# Reviewing a minibinder against an MGMT family protein

The surface covered by the binder has a largely uncharged center, where a short helix meets neighboring strands, and a rim rich in lysine and arginine. It belongs to an MGMT family protein from Pseudomonadota, and the binder is a helical miniprotein of 66 residues. All structures and binding changes here come from computational modelling, not from measurement.

Target sequence: MRNRQSWADRLAQSTPRVIKPIPEKMAKRLGPGSMVVPSPADVDAVIRTVGKRKLVTAREIGASLARRYKTTVCCTVTTGICAWITAHAAHEAELLGKPRITPYWRVLKPGGEINGKYPGGLAGIRKRLEEEGHVIVRQGKRLVVKDFEKKLAVI

Starting binder: QKFTKKEIKKALKKALKKARKSISKDKFEEIIEEVIDFALPELESEFDSEEELEELFEFVFENFNF

In silico complex, binder last:
């Protein structure tokens, strides 16, 4: 077993949240404003508010963070990385027997696709979502939550 | 799909060079996978060019520690 940075360490060593003007080229198209770059702890806190039988994507997480920190937008790239860090940290916590882990299985890819890169893989994520009453359907190569848009959390 | 994986990877590499940052190969691939899997549709709705994507990645590397 190798000594590598644990997911809990990545979460705890988080870069503080940063709020900066929208980068110049983006601002030409989007208009002037501000962008929040969240910490993993910020994203973890948002995901923890997603209740049973509710779902989110990067869009909902980002919008929530932008509202909370009073910015124009939230950085989608770092939101995704933060969500991934929190998912693995939650899995570590679960293996240690900790209660009320961050419900990362409720975080979907665009279009309502379940995220097989999260702990448990496609089978594990599907099982957790089905236990919460969701119906998973195949759309081509993708496994998606049926009617996911109607189940998006208000956060 | 507005951006190919090759274009995303190129923009990411350029951003790292401009930011004078280096990251491990494993973290580089993690970032590419997260961009493609999680962020891409939002990025494509908000950006029209590789230059804008590169600017976003530079901003990320200046303000976020992976």
């Amino acid at each position: 077993m190798r000594n590598r940075q644990s997911w809990a360490d990545r979460l705890a060593q988080s870069t503080p949240r940063v709020i900066k003007p929208i980068p110049e080229k983006m601002a030409k198209r989007l208009g002037p404003g501000s962008m929040v770059v969240p910490s993993p702890a910020d994203v973890d806190a948002v995901i923890r508010t997603v209740g049973k039988r509710k779902l989110v994507t990067a869009r909902e997480i980002g919008a929530s963070l932008a509202r909370r920190y009073k910015t124009t937008v939230c950085c989608t790239v770092t939101t995704g990385i933060c969500a991934w860090i929190t998912a693995h940290a939650a899995h570590e916590a679960e293996l240690l027997g900790k209660p009320r882990i961050t419900p990362y299985w409720r975080v979907l890819k665009p279009g309502g696709e379940i995220n097989g890169k999260y702990p448990g893989g496609l089978a594990g994520i599907r099982k957790r979502l089905e236990e919460e009453g969701h119906v998973i359907v195949r759309q081509g190569k993708r496994l998606v939550v049926k009617d996911f848009e109607k189940k998006l959390a208000v956060i | 799909q507005k951006f190919t994986k090759k274009e995303i990877k190129k923009a990411l590499k350029k951003a790292l060079k401009k930011a004078r940052k280096s990251i491990s190969k494993d973290k580089f691939e993690e970032i590419i996978e997260e961009v493609i899997d999680f962020a891409l549709p939002e990025l494509e709705s908000e950006f029209d060019s590789e230059e804008e994507l590169e600017e976003l990645f530079e901003f990320v590397f200046e303000n976020f520690n992976f």

The binder's helix 2 crosses target T76, V77, G80, I81 and W84, with acidic side chains reaching the rim. Helix 3 lies along target P23, M26, M35 and V37, and the C-terminal tail extends toward target T15 and R10. Each mutant is built on the running best and compared with it, beginning with the starting binder. Substitutions always refer to the binder.

## Helix 3 and the turn before it

N63Y, at the end of helix 3, brings a large decline in predicted affinity from the running best. The asparagine rests against target V18, whereas the tyrosine mutant cannot be reliably placed on the target. The ring may be too bulky for this spot, though there are no dependable new contacts to confirm that.

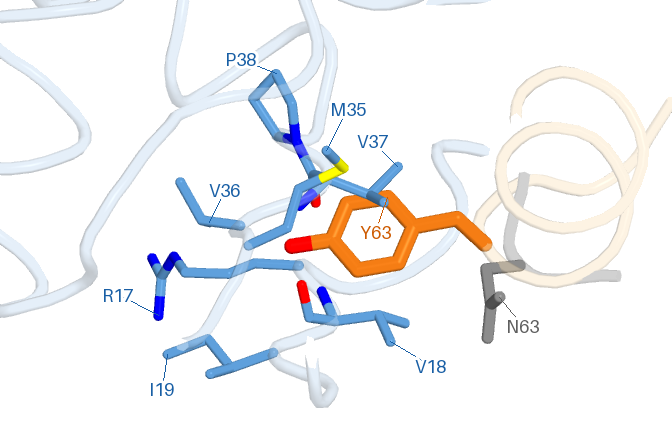
N63Y laid onto the earlier design's pose near target V18, M35 and V37, with the old side chain gray, the new one orange and target residues blue. Here and below, any dashes link polar atoms that lie close in one sampled model; the description keeps to bonds found in a majority of the models.

The predicted affinity conferred by E46L in helix 2, with L56V and V60P in helix 3, falls far below that of the running best. Originally, binder E46 hydrogen-bonds to the backbone of target R29, L56 touches target M26 and M35, and V60 touches target T78. The mutant has no trustworthy docked position. Proline inside a helix is a natural suspect because it interrupts backbone hydrogen bonding, but this mutant cannot separate the substitutions.

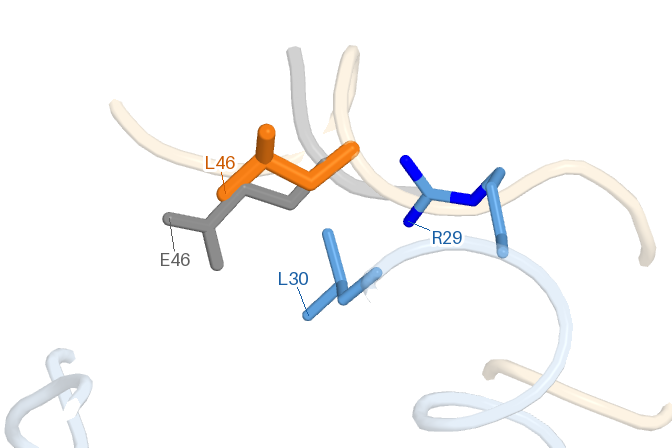
E46L laid onto the earlier design's pose, beside target R29 and L30.

For F47L, in the loop between helices 2 and 3, the computed outcome is positive for binding. Leucine keeps the phenylalanine's contact with target M26, and binder E52 now settles against target K25 and M26. The smaller hydrophobic side chain may let this corner fit more closely. F47L is carried forward.

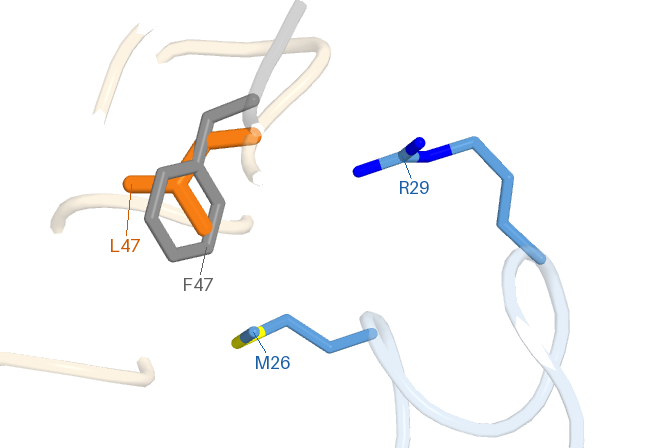
F47L with target M26 and R29.

## Helix 2 and the start of helix 3

F38M with S45E, both in helix 2, gives a predicted improvement over the running best. Binder F38 touches target A58, T79, G80 and V107, while the more flexible methionine keeps G80 and reaches target K109. Binder S45 has no lasting partner, but glutamate forms a salt bridge with target R59. Either the altered packing or the added charge pair could account for the gain, and both substitutions are kept.

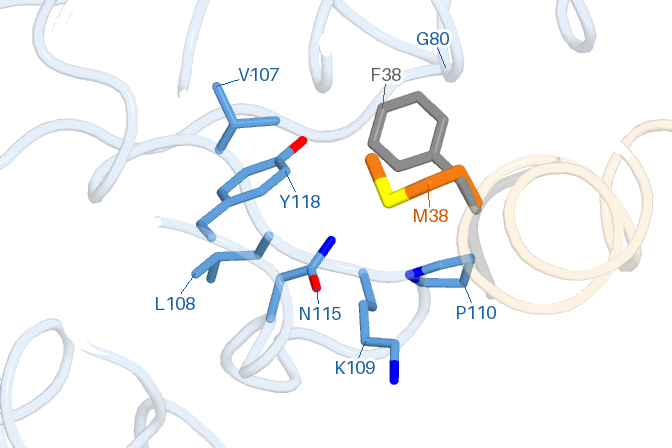
F38M among target G80, V107, K109 and P110.

The modelled affinity with E51Q, early in helix 3, is about equal to that of the running best. Glutamate only grazes target K25, and glutamine lies more fully against it. Neither that contact nor the lost charge appears to matter much, and the substitution is not kept.

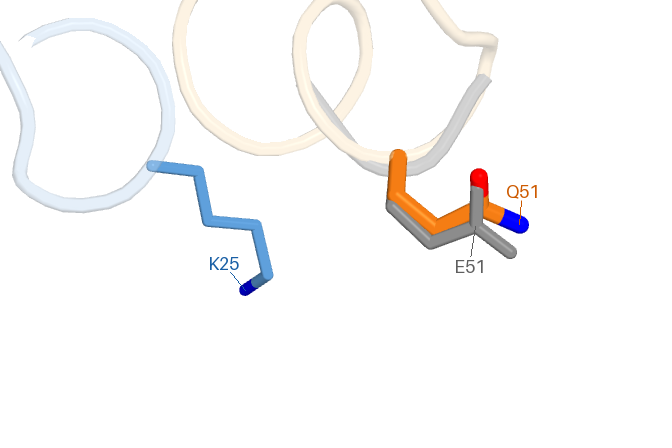
E51Q beside target K25.

For the neighboring E52D, the computed outcome is essentially flat for binding. Glutamate touches target K25 and M26 and forms a salt bridge with target R29, while the shorter aspartate just brushes K25. Nearby, binder E45 gains a hydrogen bond to the R29 backbone as binder E46 loses one. The salt bridge seems dispensable, but the running best stays unchanged.

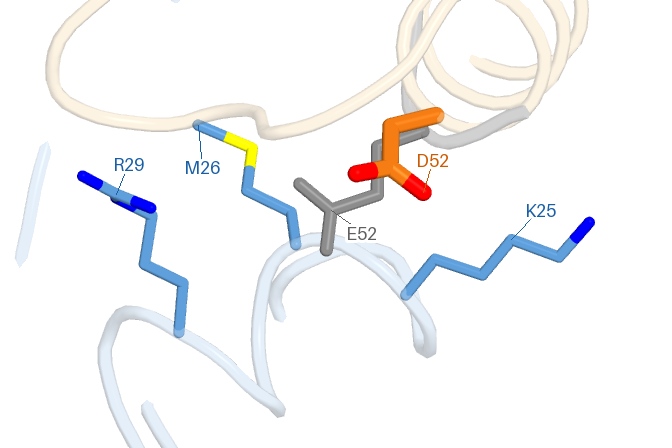
E52D with target K25, M26 and R29.

## The hydrophobic center and its charged rim

F64V, in the tail, shows a predicted decline from the running best. Phenylalanine spans target V37, T78, I81 and C82, whereas valine reaches only V37. Binder V60 also loses target T78, although binder I31 gains target I81. Valine is probably too small to fill this mostly nonpolar pocket, so phenylalanine stays.

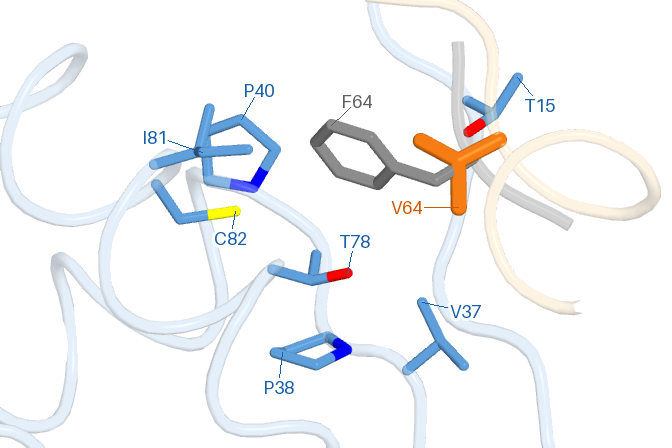
F64V with target V37, T78, I81 and C82.

The predicted affinity conferred by E42R in helix 2, together with E52D, trails the running best by a wide margin. The binder adopts a different pose. Position 42 leaves target R59 and T76 to hydrogen-bond with the backbone of target T15 and P38, and position 52 loses its partners. Since E52D alone is neutral on this same background, suspicion falls on the arginine, which target R59 would likely repel in the original pose.

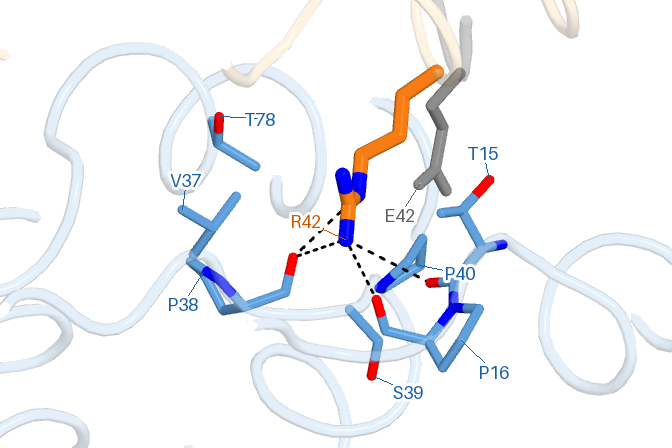
E42R near target T15, P38 and P40, with the old binder laid onto the new pose.

For E30Q and E45Y in helix 2, combined with E52R, the computed outcome is strongly negative for binding. The original glutamates form salt bridges with target R10, R59 and R29, respectively. In the shifted pose, binder Q30 merely skims target R4, Y45 skims target P110, and R52 puts a positive charge near target R29. Helix 2 also loses contacts with target V77 and I81. Removing so much negative charge opposite a basic rim is a plausible cause, though no single substitution can be blamed.

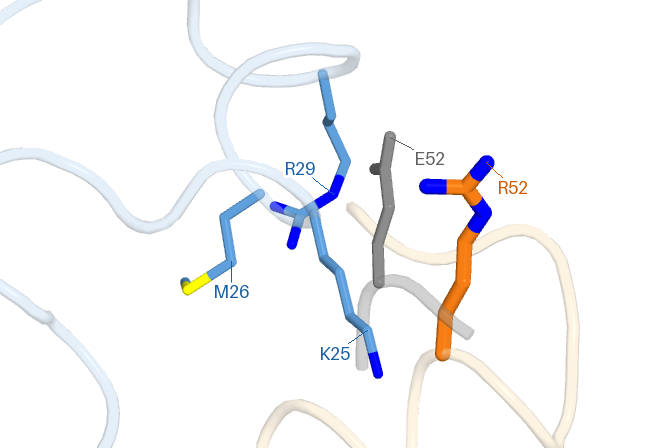
E52R with target K25, M26 and R29.

E33D and E34Q in helix 2, with N65K in the tail, yield a predicted improvement over the running best. Binder D33 keeps the salt bridge with target K117. Binder Q34 gives up its own bridge to that lysine, retains target I81 and W84, and adds target G80. Binder K65 preserves the hydrogen bond to the backbone of target T15. A neutral amide may suit the nonpolar surface under position 34 better than a carboxylate, but the credit belongs to the set, which becomes the running best.

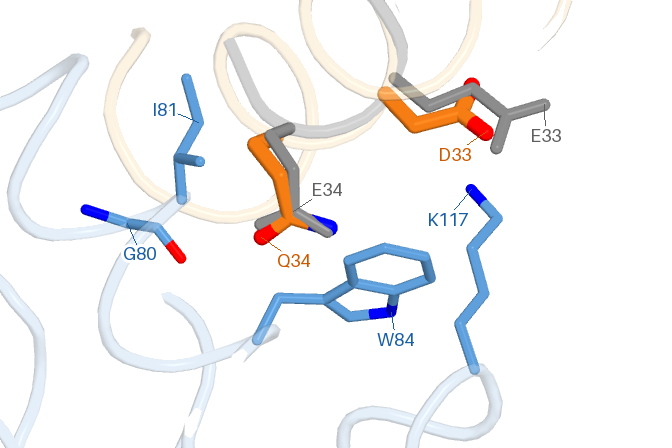
E34Q and E33D with target G80, I81, W84 and K117.

On this new background, the modelled affinity with E52D roughly matches that of the running best. Aspartate stays against target K25 but again loses the salt bridge with target R29. Elsewhere, binder M38 gains target A58 and binder D33 loses its bridge to target K117. The R29 pairing again looks optional, and the mutant is not adopted.

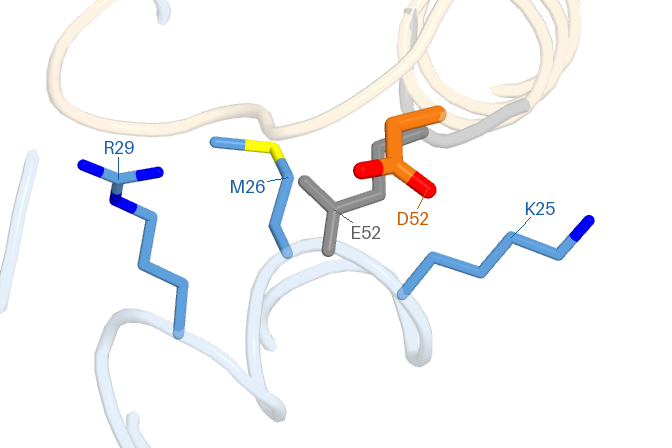
E52D shown against target K25, M26 and R29.

## The tail and the face of helix 2

For K13R in helix 1, with F66P at the C-terminus, the computed outcome is about flat for binding. Neither residue at position 13 engages the target consistently. Binder F66 touches target I81 and hydrogen-bonds to the backbone of target R10, while proline keeps only a faint contact with R10. The terminal ring appears to contribute less than its contacts suggest. Neither substitution is kept.

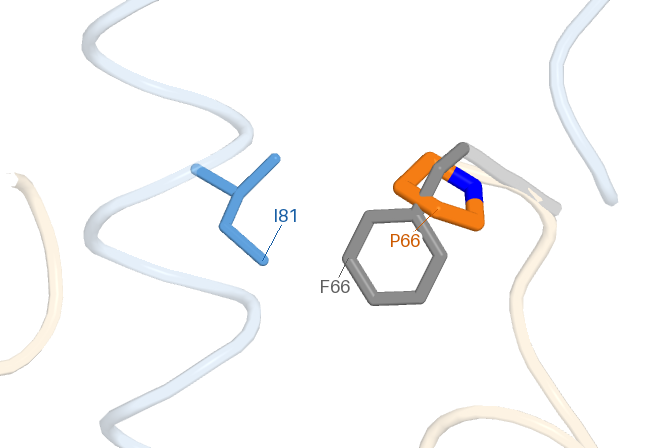
F66P near target I81.

D37Y, midway along helix 2, produces a predicted decline from the running best. Aspartate forms salt bridges with target K109 and K117. Tyrosine lies against both lysines but cannot balance their charge, which suggests that this site needs the carboxylate more than added bulk. Aspartate stays.

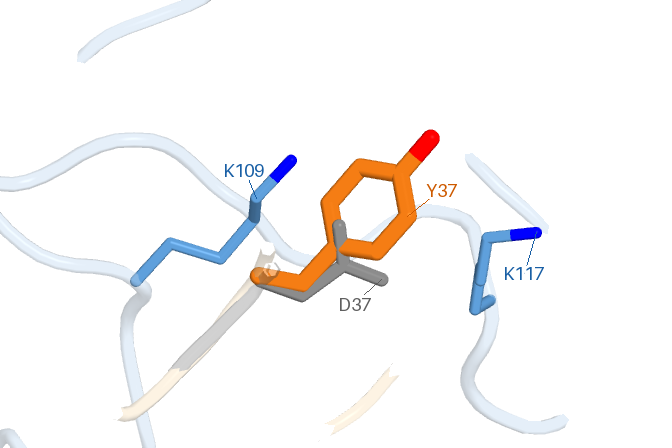
D37Y with target K109 and K117.

The predicted affinity conferred by E46L alone is level with that of the running best. Like glutamate, leucine touches target M26 and hydrogen-bonds to target R29, a bond that for leucine must use its own main chain. The mutant is not kept, but it suggests that L56V or V60P caused the earlier predicted loss, with the caveat that the background has changed.

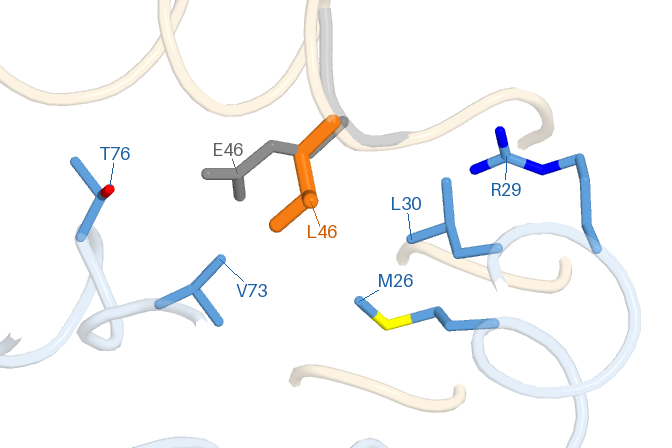
E46L with target M26, R29 and L30.

For E42R and E46L with F64Y, the computed outcome is sharply negative for binding. The binder docks differently. Position 42 trades target R59 and T76 for the region around target T15 and P38, and position 46 moves from target M26 and R29 to target R10, P40 and I85. Binder Y64 is out of the pocket, just grazing target T76. The repeated displacement with E42R implicates charge reversal, although a hydroxyl in the nonpolar pocket could also contribute.

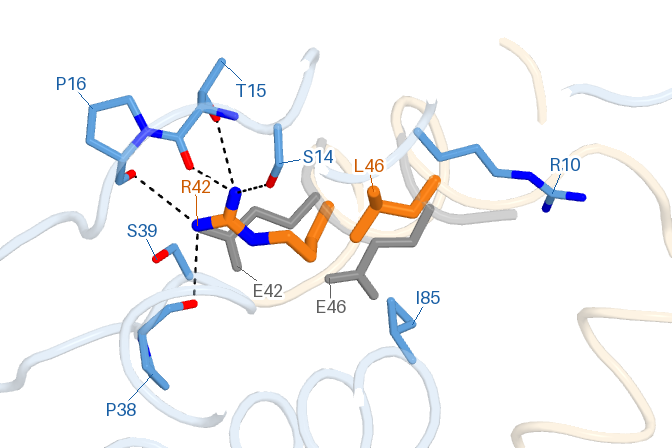
E42R and E46L near target R10, T15, P38 and I85, with the old binder laid onto the new pose.

K27G, E42K and E46D, all in helix 2, bring a steep predicted decline from the running best. Glycine removes a positive charge near target R10, but may also weaken the helix. Binder D46 retains the glutamate's contacts. Binder K42 still touches target T76 but loses the hydrogen bond to it and the contact with target R59, and binder E30 loses its salt bridge with R10. A positive charge at position 42 again accompanies a large predicted loss, though it is never tested alone.

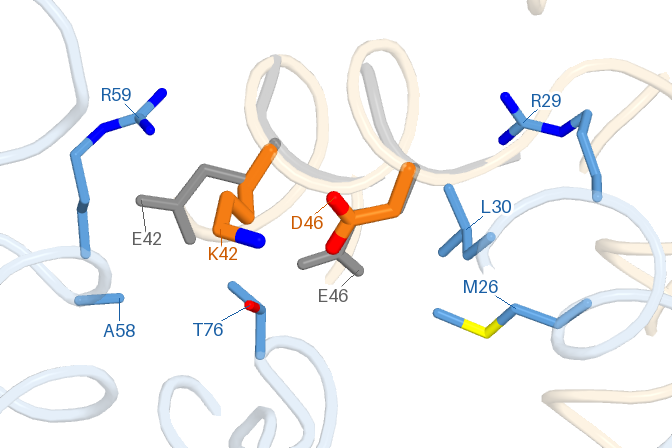
E46D and E42K with target M26, R29, R59 and T76.

## The loops and the edge of helix 3

The modelled affinity with S22K, in the loop after helix 1, is much the same as that of the running best. Neither serine nor lysine holds a contact with the target, so the extra charge is probably too remote to matter. Serine stays.

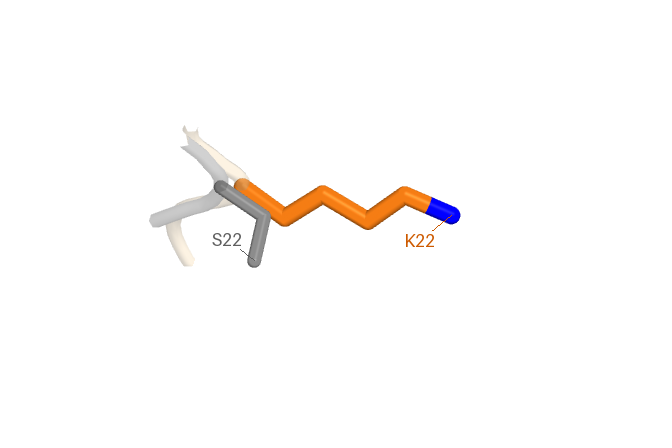
S22K, with no target residue close enough to be drawn.

For E55D in helix 3, with F66P, the computed outcome is close to flat for binding. Binder E55 lies along target P23, E24 and K25 and hydrogen-bonds to the backbone of target E24, K25 and M26. The shorter aspartate exchanges these bonds for a salt bridge with K25, which may compensate. Binder P66 again gives up target I81 and the bond to target R10. The pair is not adopted.

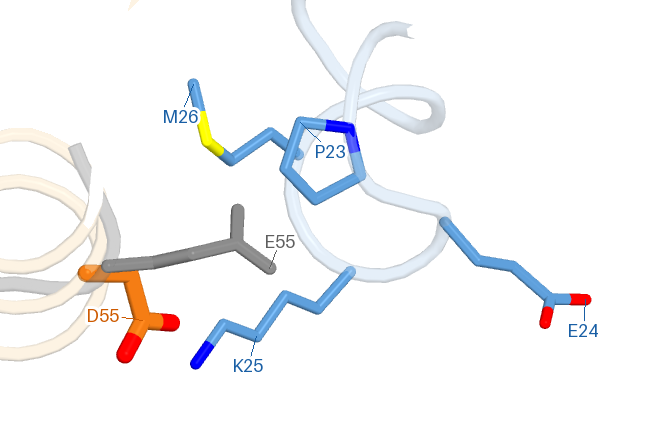
E55D with target P23, E24, K25 and M26.

K65D, in the tail, shows no clear predicted departure from the running best. The hydrogen bond to the backbone of target T15 fades to a glancing contact, while binder F64 gains target P40. Tolerance of the opposite charge suggests that lysine is not essential here, though it is retained.

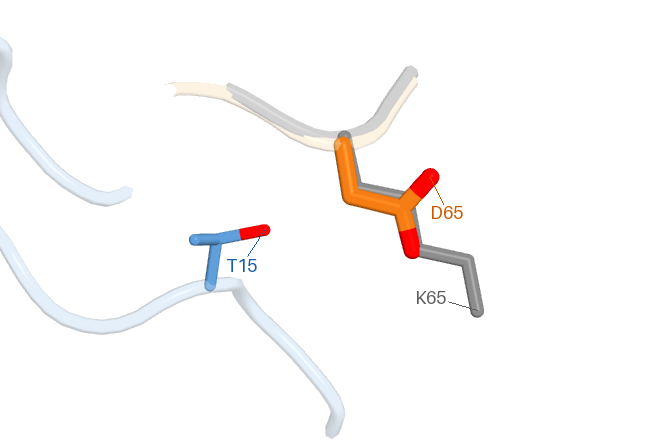
K65D beside target T15.

## The complete interface

The best design overall carries E33D, E34Q, F38M, S45E, F47L and N65K. Its predicted binding is far better than that of the starting binder, and its interface is modelled with confidence. The salt bridge from binder E45 to target R59 is absent from the final model, so it should not be assumed to explain the gain.

Final binder: QKFTKKEIKKALKKALKKARKSISKDKFEEIIDQVIDMALPELEEELDSEEELEELFEFVFENFKF

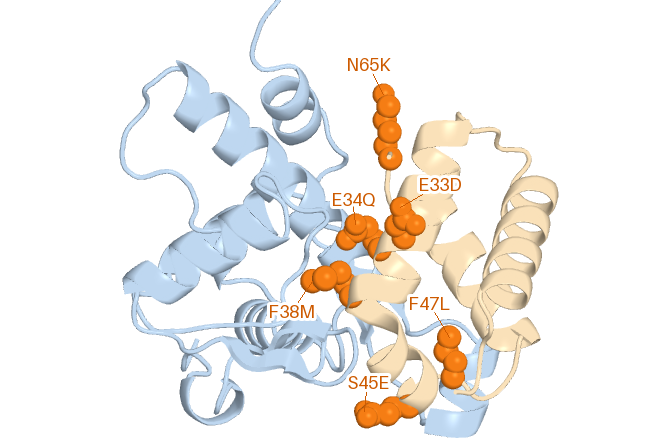
The whole final complex, with the target pale blue, the binder pale orange and side chains that differ from the start shown as orange spheres.

## What this target wants

The predictions favor hydrophobic coverage of the center. The clearest case is phenylalanine at binder position 64, against target V37, T78, I81 and C82, where valine falls short. Leucine is preferred to phenylalanine at binder position 47, beside target M26. Binder V35, L43, L56, F59 and V60 supply further nonpolar contact, though none is tested alone. Binder Q34 and M38, over target G80, are favored as members of successful combinations.

At the rim, the predictions favor aspartate at binder position 37, facing target K109 and K117, and glutamate at position 42, beside target R59 and T76. Binder positions 13, 22, 46, 51, 55, 65 and 66 appear more forgiving, and position 52 accepts either acid.

The predictions argue against a positive charge at binder position 42, tyrosine at 37 or 63, a small side chain at 64, and stripping several rim-facing acids at once. More tentatively, they also argue against proline within helix 3.